The target is a DUF1636 domain-containing protein from Cohaesibacter.

Target sequence: MAKKSGLMQVCVTCRRIDPTDTAADARPIEGQLLHDRLVEAVGKDDVLRDTLAVEPVQCMNSCQQACTVSLRSAGKYGYVIADLDKSDERVDDLLSFSRLYVASDTGAPVWRERPEHVRKNTLVRLHPSPEFPDMKD

Starting binder sequence: SREEEALYREMMRLVRETEEAYAKGDEERANHLMDQLMNRVRGSPELSDMADEMLDKIQRRYEEEKRRRERQ

The two are predicted to dock like this:
């Protein structure tokens, strides 16, 4: 039984904006493609397959920064990372960062060890919240 | 431009604060400041590259000093 310690949510409704692309409606949504590639890559990763859940979500209201993912864990910093696409390079960046993240007690991995794209494209850093009062009955 | 000069000054302030945090051994504060700096300059590719290079050098220097102290 695997208890995932980290959660990555991928916006699957956001396209990368290209106003010259008149056939955009006919192409698969970039966020969906990124999500699908991440599910496959995480499932093959010796560390992440047991520690990171990947799930699709509707728009996180950041389409101008598309594509975006969030990475969160109870009691750790959380992150929203932007300007992603389905390329091998971006998928590798996200896996590398996620390995650092799940191994980090605080969720703030050593800064220079983070992939360059992550260092330059973190939109949001959420402060830790281990639980919300009175959410249980 | 005035906006670029103001952004450059803000970048340099955050670099100095990062160095000060490391001088005190406050790694958590240094990480926060580096994140703030990269976010602040994100709209400028030139300043982003410059900041990334400066912060990399600062962190390398700190890690080397930390290793040296631990060997003694």
């Amino acid at each position: 039984m695997a208890k995932k310690s980290g959660l990555m949510q991928v916006c699957v409704t956001c396209r990368r904006i290209d106003p010259t692309d008149t056939a955009a409606d006919a192409r698969p949504i970039e966020g969906q493609l990124l999500h699908d590639r991440l599910v496959e890559a995480v499932g093959k990763d010796d560390v992440l397959r047991d520690t990171l859940a990947v799930e699709p979500v509707q728009c996180m209201n950041s389409c101008q920064q598309a594509c975006t993912v969030s990475l969160r864990s109870a009691g750790k910093y959380g992150y929203v990372i932007a300007d992603l696409d389905k390329s091998d390079e971006r998928v590798d960046d996200l896996l590398s960062f996620s390995r650092l993240y799940v191994a980090s007690d605080t969720g703030a991995p050593v800064w220079r060890e983070r992939p360059e794209h992550v260092r330059k494209n973190t939109l949001v850093r959420l402060h830790p919240s281990p639980e919300f009062p009175d959410m249980k009955d | 431009s005035r906006e670029e000069e103001a952004l450059y000054r803000e970048m340099m302030r955050l670099v100095r604060e990062t160095e000060e945090a490391y001088a005190k051994g406050d790694e958590e504060r240094a990480n926060h400041l580096m994140d703030q700096l990269m976010n602040r300059v994100r709209g400028s590719p030139e300043l982003s590259d410059m900041a990334d290079e400066m912060l990399d050098k600062i962190q390398r220097r700190y890690e080397e000093e930390k290793r040296r102290r631990e060997r003694q």

Every structure and every effect on binding described here is a computed prediction, not a measurement.

The first candidate is M34D/L55V/Q59M. The binder's M34 (helix 2) and L55 (helix 3) rest against target W111, while its Q59 (helix 3) lies along target R112 and hydrogen-bonds to that residue's backbone. The candidate is inferior by the score and is dropped. It has no reliably placed complex. A charge beside the tryptophan, a shorter hydrophobic side chain and a lost hydrogen bond could each contribute.

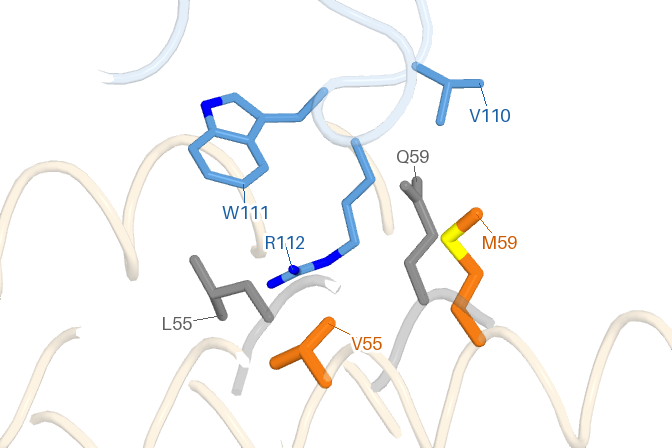
Q59M and L55V near target V110, W111 and R112, with old side chains gray, new ones orange and target residues blue. Each close-up shows one of several predicted models, with close polar atoms joined by dashes; a bond that most other predictions lack is treated as absent in the text.

N31Y replaces a helix 2 asparagine that only grazes target A108, P109, W111 and R125. The substitution is predicted to be advantageous and is kept. The tyrosine lies against target A108 and V110, probably because a broad ring covers this nonpolar loop better than a small amide. Binder D35 also gains a hydrogen bond to target W111, and binder R42 a contact with target K120.

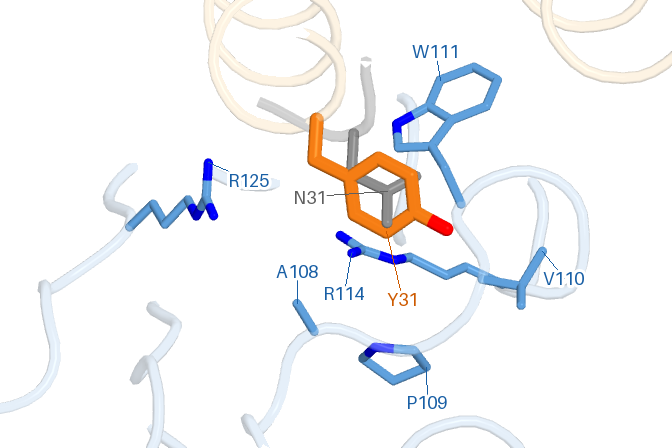
N31Y beside target A108, P109, V110 and W111.

Y31R exchanges that ring, with its contacts to target A108 and V110, for arginine. This candidate is expected to be a much weaker binder, so tyrosine stays. No dependable binding mode emerges, plausibly because the positive charge suits neither the nonpolar loop nor the nearby target R114 and R125.

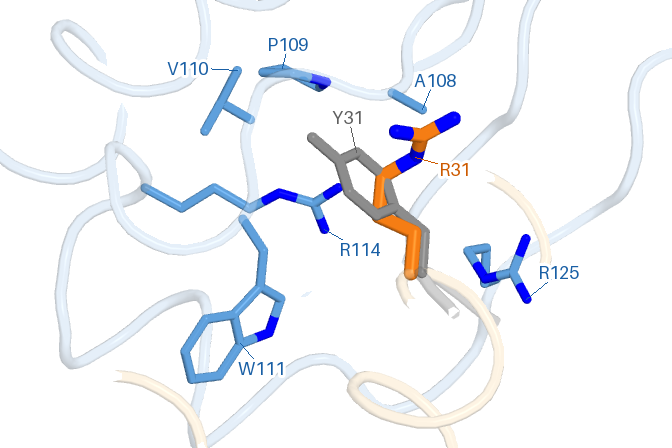
Y31R among target A108, V110, R114 and R125.

H32W/D52Y/Q59L alters both contacting helices. Binder H32 (helix 2) brushes target R125 and H127, D52 (helix 3) pairs with target R119 and touches K120, and Q59 holds the backbone of target R112. The combination is computed to be strongly unfavorable and is discarded. Its placement is uncertain. Removing a salt bridge and a hydrogen bond together may be responsible, though no single substitution can be blamed.

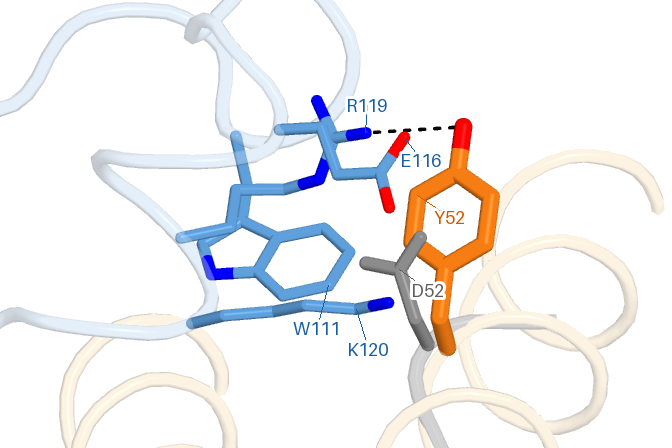
D52Y near target E116, R119 and K120.

In G25D/H32F/M34A, the binder's loop residue G25 has no lasting contact with the target, H32 skims target R125 and H127, and M34 leans on target W111. Superior by the score, this becomes the best design so far. F32 settles against target Y77 and R125, A34 still reaches W111, and D25 remains out of contact. Binder E63 gains a salt bridge to target R112, while binder Y31, D35 and R42 each lose a packing contact. The phenyl ring's fit is an attractive explanation, but the three substitutions share the credit.

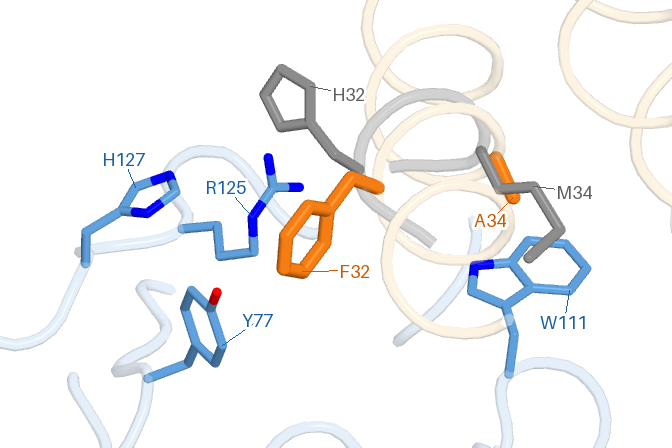
H32F and M34A with target Y77, W111 and R125.

D35E lengthens a helix 2 acid that forms salt bridges with target R114 and R125 and a hydrogen bond with W111. The change is computed to be favorable and is carried forward. Glutamate keeps both salt bridges, hydrogen-bonds to target Y79 instead of W111, and lies against both aromatic rings. The extra methylene appears to add reach and packing without sacrificing charge.

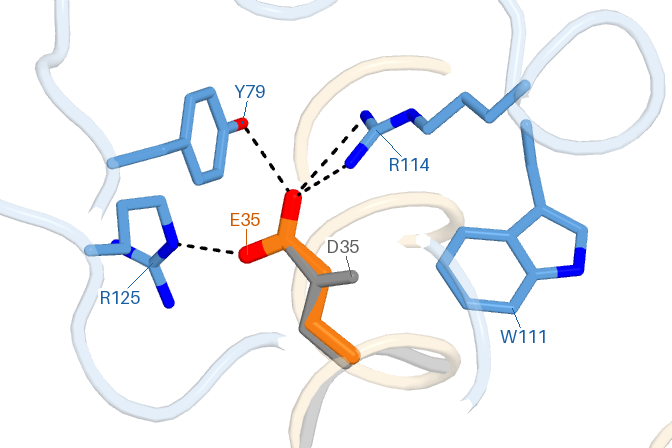
D35E among target Y79, W111, R114 and R125.

Y31H/F32Y/E35M changes three helix 2 residues. Y31 by now covers target P109, V110 and W111, F32 meets target Y77 and R125, and E35 links target Y79, R114 and R125. The set is predicted to be severely damaging and is rejected. H31 touches target A108 and hydrogen-bonds to R114, while Y32 keeps only a faint contact with R125. M35 nestles among target Y79, W111, T122 and R125 but cannot form salt bridges. The lost charge and reduced aromatic packing probably outweigh the new contacts.

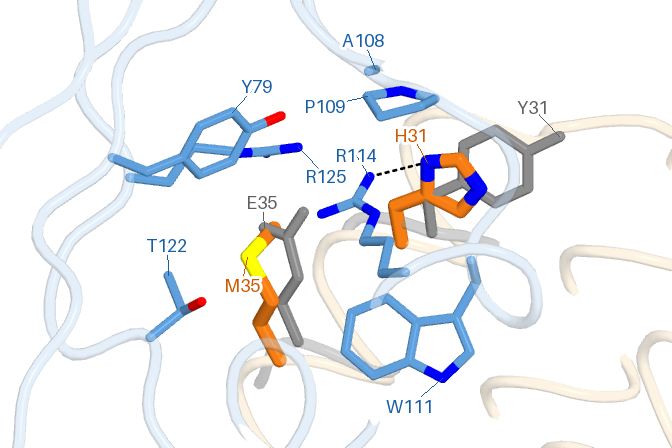
E35M and Y31H with target Y79, A108, W111, R114 and R125.

Y31N restores the original asparagine in place of the ring covering target P109, V110 and W111. By the score the candidate is far inferior, and Y31 remains. The asparagine hydrogen-bonds to the backbone of target A108, P109 and W111 and still touches V110 and W111. Neighboring contacts shift, with binder E35 losing its packing against W111 and binder R42 its bond to the K120 backbone. Extra hydrogen bonds seem a poor trade for the ring, perhaps because polar groups must shed water to make them.

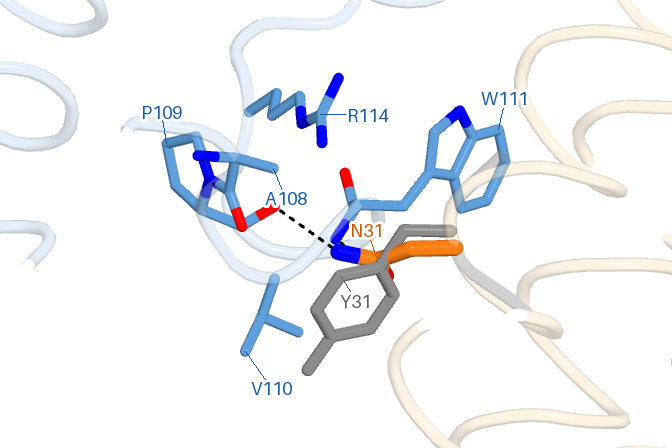
Y31N along target A108, P109, V110 and W111.

M38L concerns a helix 2 methionine lodged among target W111, R119 and K120. The candidate is expected to be a weaker binder and is set aside. Leucine touches the same three residues, so the contacts do not explain the difference. A flexible, unbranched chain may simply fit better.

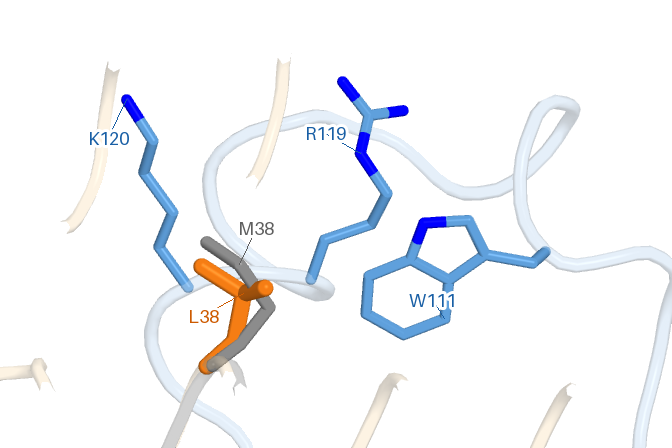
M38L among target W111, R119 and K120.

E28L replaces a helix 2 glutamate lying against target Y77. It is predicted to be advantageous and joins the best design so far. Leucine makes only glancing contact with target Y77, T106 and A108, which leaves the gain largely unexplained. An uncharged, helix-favoring residue may suit this edge of the interface.

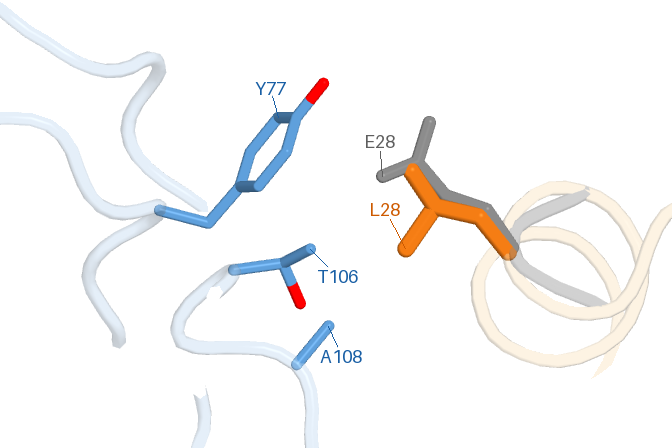
E28L near target Y77, T106 and A108.

Q59R puts arginine in place of the glutamine that lies along target R112 and bonds to its backbone. The substitution is computed to be highly unfavorable and is not retained. The binder has no trustworthy placement, conceivably because a positive charge beside R112 compounds the loss of the amide.

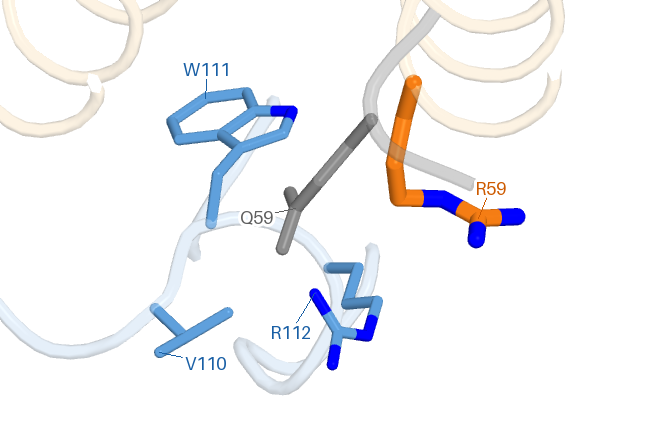
Q59R beside target V110, W111 and R112.

Y22M/F32W/E63D spans three helices. Binder Y22 (helix 1) grazes target W111, F32 rests on target Y77 and R125, and E63 (helix 3) pairs with target R112. The candidate scores as inferior and is dropped. W32 keeps both contacts and adds hydrogen bonds to Y77 and, through the backbone, to R125. However, M22 loses touch with the target and the shorter D63 scarcely reaches R112. Binder Q59 also loses its hydrogen bond, and E35 its packing against W111. A looser hold on R112 is a likely cause, although it is not isolated.

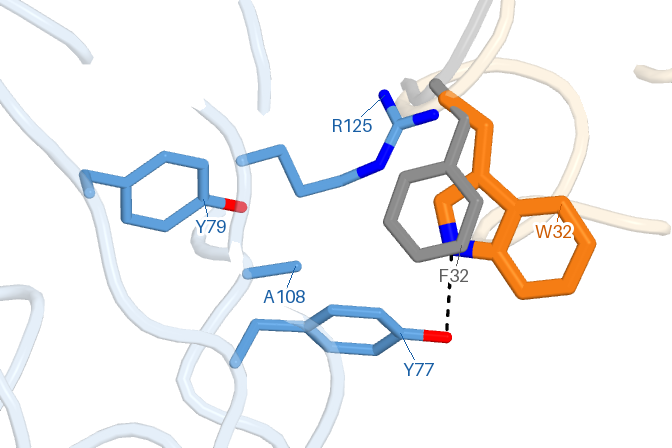
F32W with target Y77, Y79 and R125.

Q59H offers a polar ring in place of the amide bonded to the target R112 backbone. It is predicted to be damaging, so glutamine stays. Histidine still lies against R112 but makes no hydrogen bond, suggesting that glutamine's reach and geometry matter here.

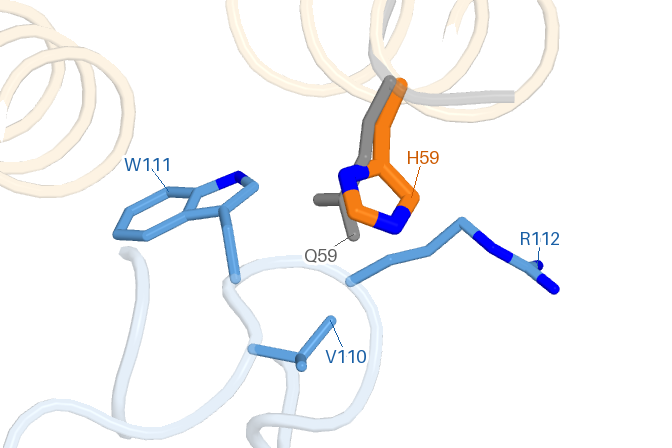
Q59H beside target V110, W111 and R112.

D52V removes an acid that pairs with target R119 and touches K120, but also sits near the like-charged E116. A weaker binder is expected, and the substitution is discarded. Valine retains only the K120 contact, and binder E35 loses its packing against target W111. The salt bridge is probably worth more than relief from the repulsion.

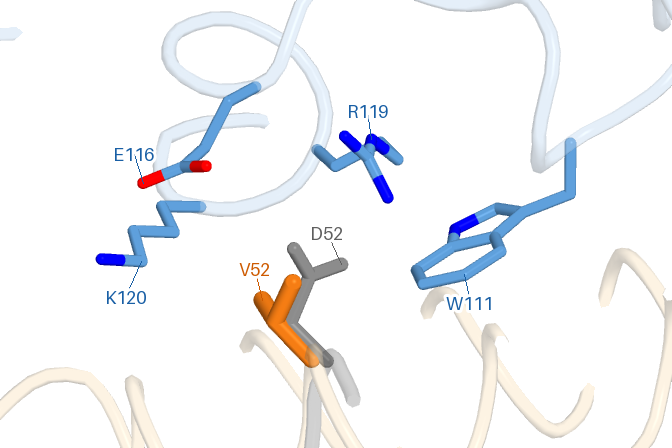
D52V near target E116, R119 and K120.

E35R/R42Q/S48A involves the acid that bridges target R114 and R125, along with binder R42 (helix 2), which hydrogen-bonds to target Q65, N121 and the K120 backbone. Binder S48 (helix 3) just brushes K120. The combination is far inferior by the score and is rejected. No convincing complex is found. Charge reversal between two target arginines is an obvious suspect, but shortening R42 could matter too.

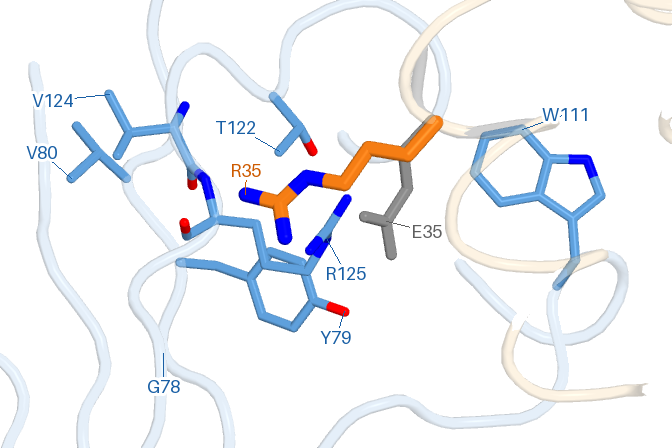
E35R near target Y79, W111 and R125, with the variant overlaid on the earlier design's pose.

E63R reverses the charge of a helix 3 residue that forms a salt bridge with target R112. The substitution is predicted to be very damaging and is not kept. The binding mode becomes uncertain, consistent with an attraction turning into a repulsion.

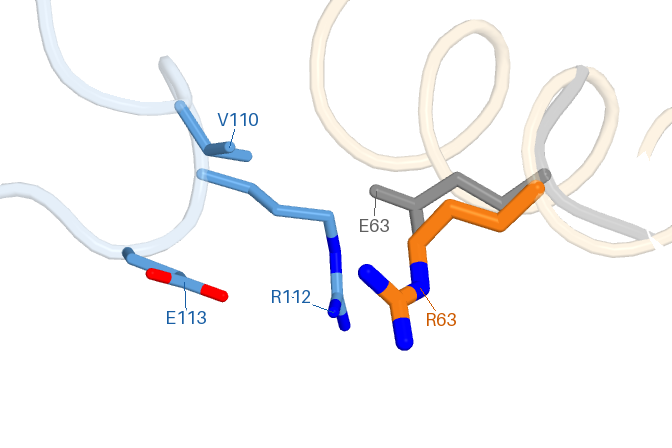
E63R near target R112 and E113, with the variant superimposed on the earlier design's pose.

M38Y introduces a ring where methionine sits among target W111, R119 and K120. The result is computed to be strongly unfavorable, and methionine remains. The binder cannot be placed with confidence. Together with the leucine result, this suggests a space that accepts a slender chain more readily than a branched or bulky one.

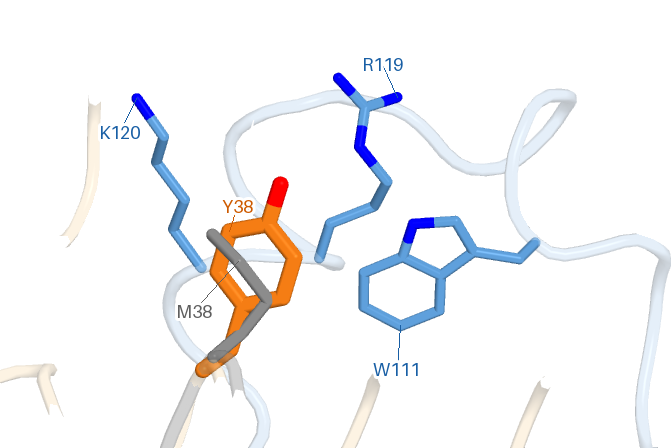
M38Y among target W111, R119 and K120.

R42N shortens the arginine that hydrogen-bonds to target Q65, N121 and the K120 backbone. The candidate is expected to be a far weaker binder and is dropped. Asparagine keeps only the backbone bond, and a new contact between binder L28 and target Y77 does not compensate. Arginine's length and multiple donors are probably needed to engage all three partners.

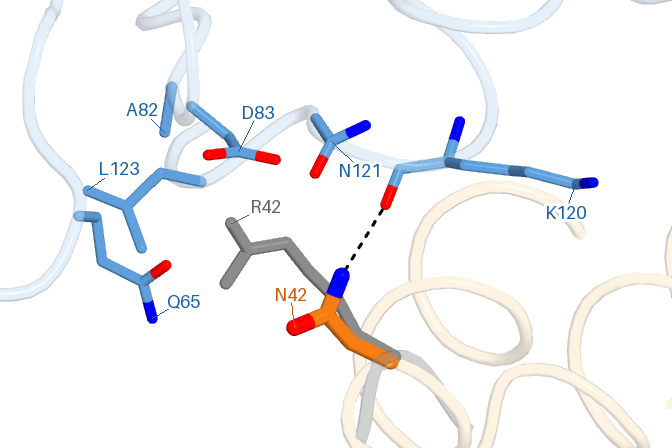
R42N with target Q65, K120 and N121.

The best design overall carries G25D/E28L/N31Y/H32F/M34A/D35E. It is far superior to the starting binder by the score, and its interface is predicted with confidence.

Final binder sequence: SREEEALYREMMRLVRETEEAYAKDDELRAYFLAEQLMNRVRGSPELSDMADEMLDKIQRRYEEEKRRRERQ

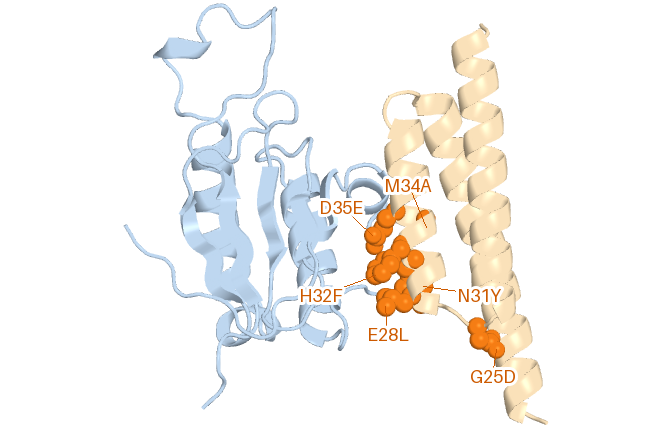
The final complex, with the target pale blue, the binder pale orange and side chains that differ from the start as orange spheres.

The predictions favor a binder that surrounds target W111 with nonpolar surface and meets the neighboring arginines with acids. On binder helix 2, they favor tyrosine at 31 over the target's P109–W111 loop, glutamate at 35 between target R114 and R125, a flexible methionine at 38, and a long hydrogen-bonding arginine at 42. Leucine is preferred to glutamate at 28. Phenylalanine at 32 and alanine at 34 fit well, though their support comes only from combined substitutions.

On binder helix 3, the predictions favor aspartate at 52 for target R119, glutamine at 59 for the R112 backbone, and glutamate at 63 for the R112 side chain. Binder N39, D49, L55 and D56 also contribute modelled contacts, but none is tested alone. The changes to avoid are arginine at 31, 59 or 63, branching or bulk at 38, a short side chain at 42, and trading the ring at 31 or an established salt bridge for other contacts.